# An antibody Fv against the RNA-binding protein KhpA

The binder covers a surface of the bacterial RNA-binding protein KhpA where helices meet the edge of a β-sheet. Arginines project from the helical side, while the strands and loops mix aliphatic side chains with acidic ones. Every structure and binding effect described here, however plausible, is a prediction and has not been measured.

Target sequence: MVTMEEELIAYIARALVDRPGEVTVTKSPGEGLEILQLRVASEDVGKVIGKHGRIARALRTLLSASAHASQTRYALEIID

Starting Fv: VH: QVQLKQSGPGLVQPSQSLSITCTVSGFSLTNYQVHWVRQSPGKGLEWLGVIWGRGTKFYNTPFTSRLSINKDNSKSQVFFKMNSLQSNDTAIYYCARFSYYQPNDPDYWGQGTLVTVSA VL: DILLTQSPVILSVSPGERVSFSCRASQSIFNHLHWYQQRTNGSPRLLIKYASYLVSGIPSRFSGSGSGTDFTLSINSVESEDIADYYCQQNFQGLITFGAGTKLELK

Numbering runs sequentially along each chain. Binder residues carry the label VH or VL, and unlabelled residues belong to the target. Each mutant is built from, and compared with, the best design so far, called the template.

## VH Tyr101 to Leu and VH Pro103 to Leu

Where these changes are made, the binder's predicted affinity climbs. VH Leu101 keeps the tyrosine's contact with Ile79, adds side-chain contact with Gln37 and Glu77, and moves its backbone hydrogen bond from Gln37 to Ser28. VH Pro103 only grazes the target, whereas leucine reaches Gly30, Leu33 and Ile35. Better nonpolar coverage of the sheet by CDR-H3 may explain the gain. Both changes enter the template.

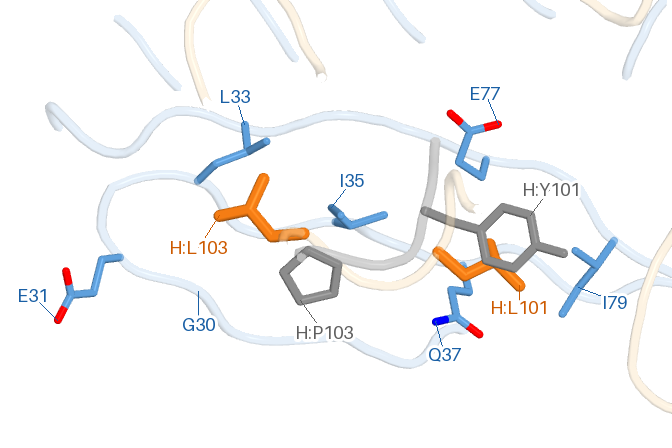
VH Tyr101 to Leu and VH Pro103 to Leu near Leu33, Ile35, Gln37 and Ile79, with old side chains gray, new ones orange and target residues blue. Throughout, dashed lines are the polar contacts of just the one model drawn; the text follows the consensus of the predictions, so the two can differ.

## VH Trp52 to Leu, VL Phe92 to Tyr and VL Gln93 to Phe

This mutant, set against the template, is predicted to be a weaker binder of KhpA. In CDR-H2, VH Trp52 spans Val45, Ile78, Ile79 and Asp80, but leucine reaches only Asp80. In CDR-L3, VL Tyr92 adds hydrogen bonds to Arg60 and Thr61, and VL Phe93 lies against Arg57 instead of Gly53. The uncovered hydrophobic patch plausibly outweighs these additions, and the template stays.

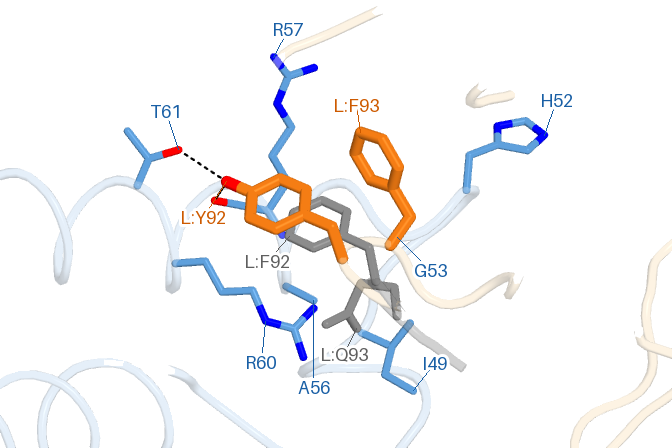
VL Gln93 to Phe and VL Phe92 to Tyr near Gly53, Arg57, Arg60 and Thr61.

## VH Trp52 to Tyr, VH Leu101 to Tyr and VL His32 to Arg

Predicted binding strength for this mutant is lower than for the template. VH Tyr52 loses touch with Ile78, and VH Tyr101 with Glu77. In CDR-L1, VL Arg32 bonds to Ser64 and the Tyr74 backbone but gives up the histidine's hold on Arg60, whose positive charge may repel it. None of the changes is kept.

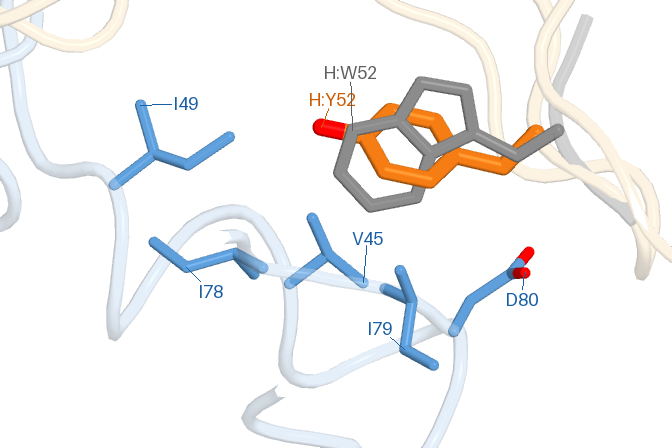
VH Trp52 to Tyr near Val45, Ile49, Ile78, Ile79 and Asp80.

## VH Thr56 to Ala, VH Phe58 to Leu and VH Leu103 to Phe

Relative to the template, these changes seem to favor complex formation in the model. VH Ala56 gives up the threonine's hydroxyl bonds to Ser42 and Asp80 but nestles against both. VH Leu58 largely withdraws from Val45 and Ile49, and VH Phe103 trades Leu33 and Ile35 for Glu31. These losses do not explain the gain, although VH Gln33 and VH Trp52 now hydrogen-bond to the Ile78 backbone, which may mean that the Fv sits better on the strand. All three changes are carried forward.

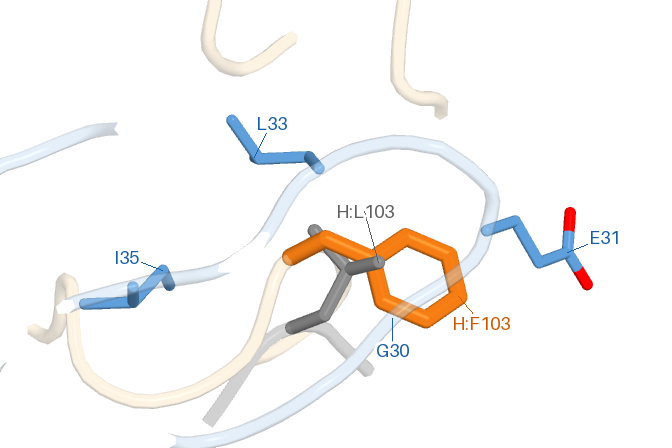
VH Leu103 to Phe near Gly30, Glu31, Leu33 and Ile35.

## VH Gln33 to Met and VH Arg54 to Trp

In this binder, the pair of changes sharply reduces predicted binding. The mutant cannot be placed reliably on the target, so its contacts are unknown. In the template, which is retained, VH Gln33 bonds to the Ile78 backbone and VH Arg54 lies against Arg39 and Asp80. Methionine cannot replace that amide bond, and tryptophan is bulky and uncharged, so either could be responsible.

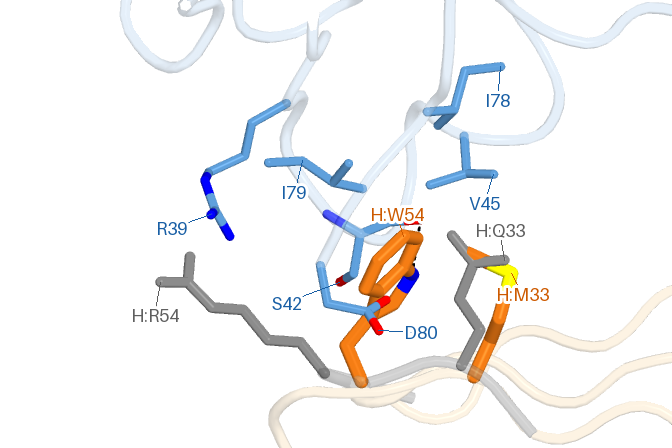
VH Arg54 to Trp and VH Gln33 to Met near Arg39, Ser42, Ile78 and Asp80.

## VL Asn91 to Glu and VL Leu95 to Ser

Where these two changes are made, modelled affinity slips. VL Glu91 preserves the backbone bond to Arg60 but brings a negative charge near Glu77, a possible source of repulsion. VL Ser95 loses the leucine's contact with His52. The template is unchanged.

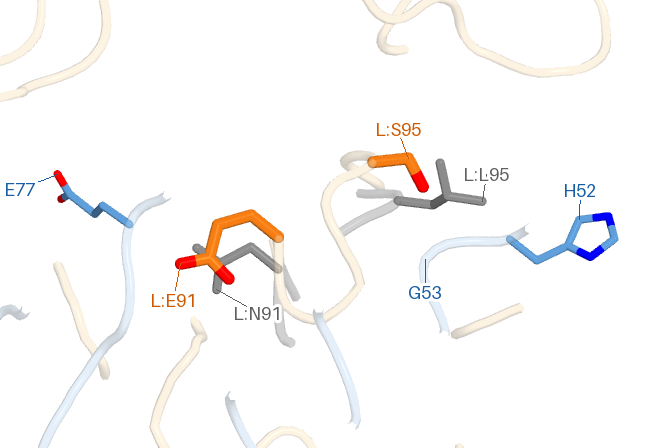
VL Asn91 to Glu and VL Leu95 to Ser near His52, Gly53 and Glu77.

## VH Arg54 to Lys and VL Phe92 to Arg

This mutant, set against the template, is expected to be a much weaker binder. VH Lys54 keeps the backbone bonds to Ser42 and Asp80 but no longer rests against Arg39, while remaining near its charge. VL Arg92 gains hydrogen bonds to Thr61 and the Arg57 backbone, yet puts a cation beside Arg57 and Arg60. Repulsion there is a reasonable suspect, though the lysine may share the blame. Both are discarded.

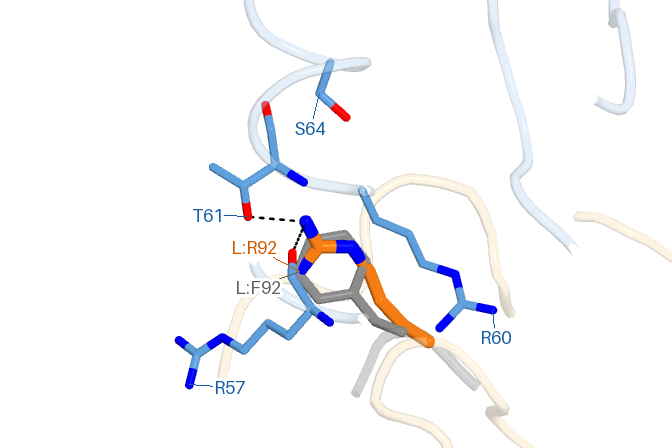
VL Phe92 to Arg near Arg57, Arg60, Thr61 and Ser64.

## VL Tyr50 to Met and VL Ser52 to Tyr

Computed binding strength for this CDR-L2 mutant seems level with the template. VL Met50 still covers Leu33 and Ala75 but lacks the tyrosine's hydrogen bond to Glu77. VL Tyr52 leans on Arg73, which serine hardly reaches. Loss and gain may cancel, or both may be minor. The template stands.

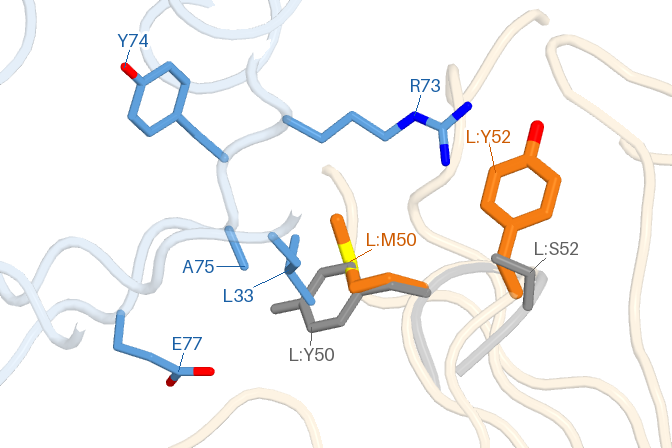
VL Tyr50 to Met and VL Ser52 to Tyr near Leu33, Arg73, Ala75 and Glu77.

## VH Leu101 to Phe and VL Phe92 to Asp

Relative to the template, these changes seem to leave modelled complex formation unaffected. VH Phe101 stays against Gln37 and adds a backbone bond to Ser28. VL Asp92 replaces ring contacts along the helix with salt bridges to Arg57 and Arg60, while VL Asn91 loses its bond to Arg60. Exposed ion pairs pay for displacing water and may simply match what the ring provides. Neither change is adopted.

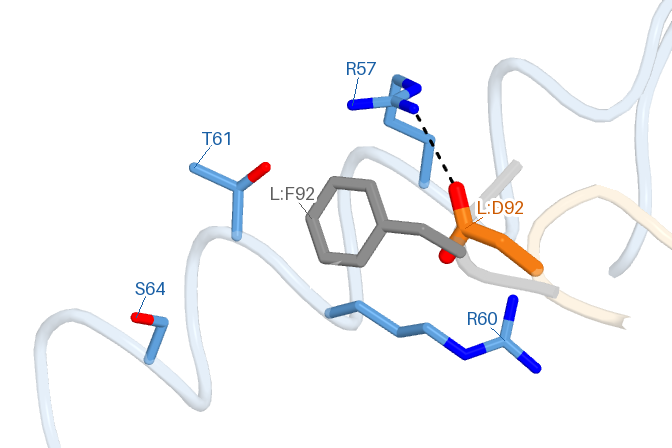
VL Phe92 to Asp near Arg57, Arg60, Thr61 and Ser64.

## VL Phe92 to Asp and VL Leu95 to Thr

In this binder, the two changes do not appreciably alter predicted binding, and the template remains. VL Asp92 again replaces the ring contacts, this time pairing with Arg60 alone, and VL Thr95 lets go of His52. The His52 contact thus looks dispensable here, which hints that the glutamate is the costlier change in the earlier VL Glu91 and VL Ser95 mutant.

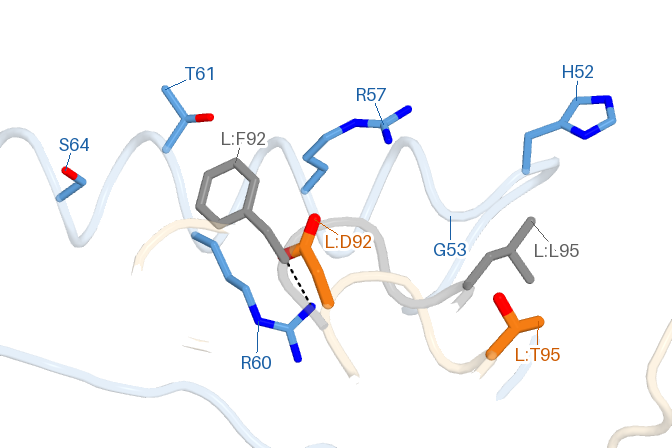
VL Phe92 to Asp and VL Leu95 to Thr near His52, Arg57 and Arg60.

## VH Gly53 to Asn, VL Asn91 to Asp and VL Phe92 to Trp

Where these changes are made, predicted affinity falls steeply, and they are set aside. Each new residue keeps its predecessor's contacts, with Asp80 in VH and with the helix around Arg60 in VL. Elsewhere, VH Gln33 releases Ile78 and VL Phe30 leaves Thr61. The contacts hardly account for so large a drop. An acid near Glu77 or strain from replacing glycine could contribute.

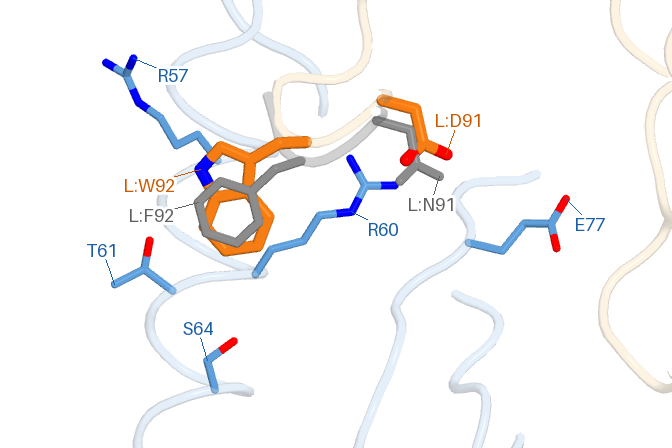
VL Phe92 to Trp and VL Asn91 to Asp near Arg57, Arg60, Thr61 and Glu77.

## VL His32 to Tyr, VL Asn91 to His and VL Phe92 to Met

This mutant, set against the template, is predicted to be a stronger binder. VL Tyr32 keeps contact with Arg60, extends to Ala75 and hydrogen-bonds to the Leu76 backbone. VL His91 adds a hydrogen bond and close contact with Glu77. VL Met92 leaves Thr61 but still lies along Arg57 and Arg60. Together they appear to tie the light chain to both helix and strand, and all three join the template.

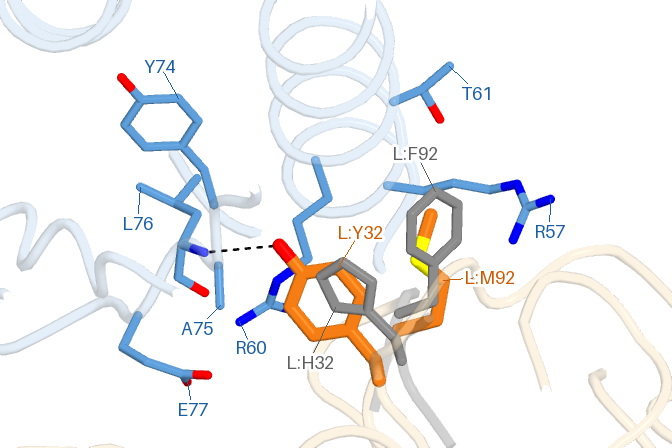
VL Phe92 to Met and VL His32 to Tyr near Arg57, Arg60, Ala75 and Leu76.

## VH Gly55 to Gln, VH Leu101 to Pro and VL Tyr32 to Thr

Predicted binding strength for this mutant is far lower than for the template, which is kept. No dependable model of the complex emerges. In the template, VH Gly55 and VH Leu101 make backbone bonds to Asp80 and Ser28. Replacing a glycine or inserting a proline could distort those loops, and threonine is probably too short to span Arg60 and Leu76 as VL Tyr32 does.

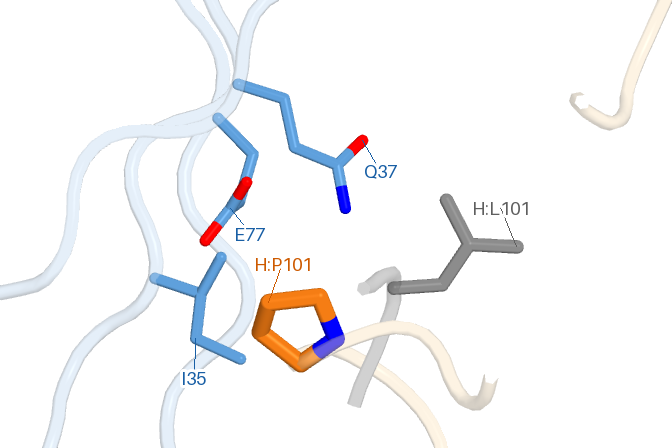
VH Leu101 to Pro, laid onto the template's pose, near Ile35, Gln37 and Glu77.

## VH Gly53 to Met, VL Tyr32 to Leu and VL Tyr53 to Glu

Relative to the template, these changes seem to strongly disfavor complex formation in the model. VH Met53 adds contact with Ile79, but VL Leu32 loses Ala75 and the Leu76 bond. VL Glu53 abandons Gly32 and Leu33 for the like-charged Glu31. The Fv shifts, and VH contacts with Ser28, Glu77 and Ile78 disappear. Losing both tyrosines may unseat it, although the cause is not isolated. The template stays.

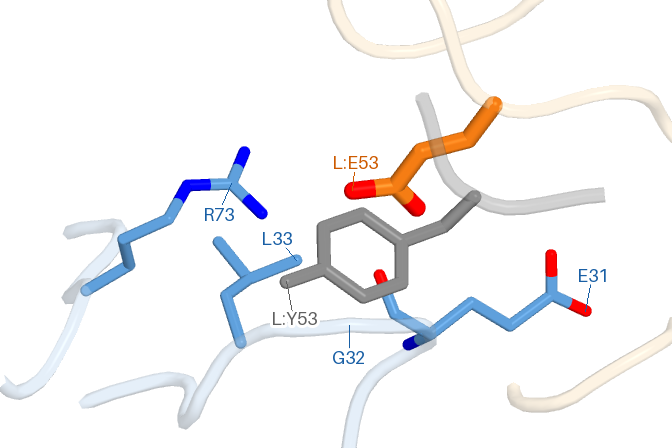
VL Tyr53 to Glu near Glu31, Gly32, Leu33 and Arg73.

## VL Ser28 to Phe and VL His91 to Tyr

In this binder, these changes make no real difference to expected binding and are not kept. VL Phe28 bonds to Arg57 through its backbone, just as serine does. VL Tyr91 reproduces the histidine's bonds to Arg60 and Glu77 and also rests against Arg60, suggesting that either hydrogen-bonding ring can serve.

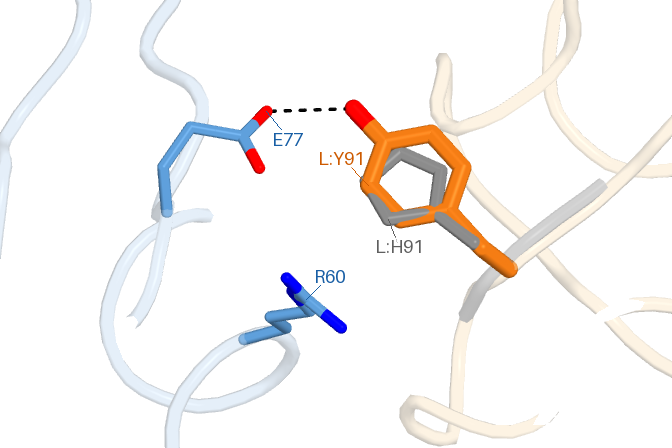
VL His91 to Tyr near Arg60 and Glu77.

## VH Trp52 to Phe, VH Phe103 to Leu and VL Gln93 to Asp

Where these changes are made, predicted affinity is preserved. VH Phe52 loses Ile49 and the Ile78 bond, but VH Leu58 now meets Val45 and Ile49, perhaps compensating. VH Leu103 returns from Gly30 and Glu31 to Leu33 and Ile35. VL Asp93 keeps only Gly53, releasing His52 and Arg57 and forming no salt bridge. The template is not replaced.

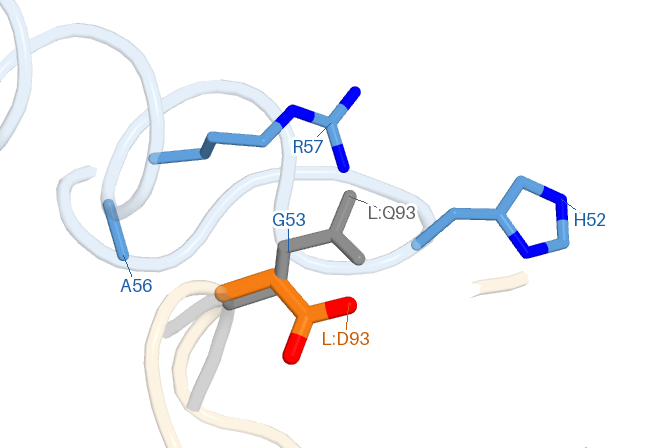
VL Gln93 to Asp near His52, Gly53, Ala56 and Arg57.

## VH Ala56 to Thr and VL Tyr32 to His

This mutant, set against the template, is computed to be a weaker binder. VH Thr56 regains hydrogen bonds to Ser42 and Asp80, and VL His32 bonds to Arg60 while keeping the Leu76 bond. However, VH Gln33 and VH Trp52 lose their bonds to Ile78, and VL His91 its bond to Arg60. Local gains may come at the expense of the overall fit. Neither reversion is kept.

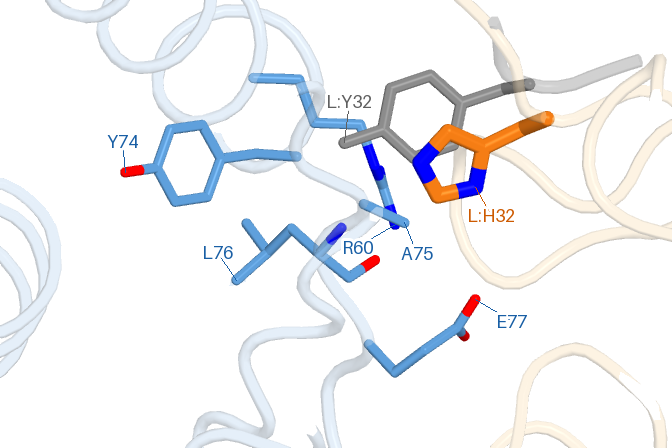
VL Tyr32 to His near Arg60, Ala75 and Leu76.

## What KhpA wants from a binder

The best design differs from the start by VH Ala56, Leu58, Leu101 and Phe103, and by VL Tyr32, His91 and Met92. It is predicted to bind far better than the starting Fv, through a confidently modelled interface.

Final Fv: VH: QVQLKQSGPGLVQPSQSLSITCTVSGFSLTNYQVHWVRQSPGKGLEWLGVIWGRGAKLYNTPFTSRLSINKDNSKSQVFFKMNSLQSNDTAIYYCARFSYLQFNDPDYWGQGTLVTVSA VL: DILLTQSPVILSVSPGERVSFSCRASQSIFNYLHWYQQRTNGSPRLLIKYASYLVSGIPSRFSGSGSGTDFTLSINSVESEDIADYYCQQHMQGLITFGAGTKLELK

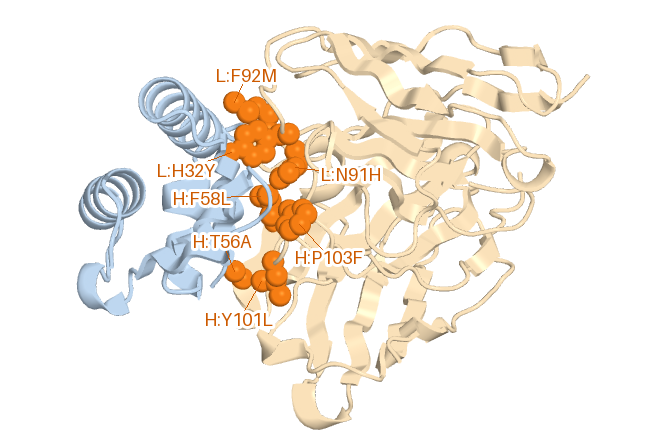
The whole final complex, with KhpA pale blue, the Fv pale orange and side chains that differ from the start as orange spheres.

Because every mutant combines changes, preferences at single positions are inferences. In VH, the predictions favor a large aromatic residue at 52 over Val45, Ile49 and Ile79, with tryptophan best supported and phenylalanine tolerated in one setting. They favor VH Gln33 bonding to the Ile78 backbone, and a CDR-H2 that holds Asp80 through its main chain, with glycines at 53 and 55, arginine at 54 and alanine at 56. Leucine or phenylalanine suits VH 101 and 103.

In VL, they favor tyrosine at 32 between Arg60 and Leu76, histidine or tyrosine at 91 facing Glu77, and methionine at 92 along Arg57 and Arg60, where aspartate appears to do about as well as phenylalanine. VL Tyr50 and VL Tyr53 cover Leu33, although methionine seems acceptable at VL 50.

The predictions argue against acids near Glu77 or Glu31, arginines beside Arg57 and Arg60, aliphatic or small replacements for VH Trp52 and VL Tyr32, and changes that constrain the backbone of the contacting VH loops. Extra side-chain hydrogen bonds alone are no guarantee of better predicted binding.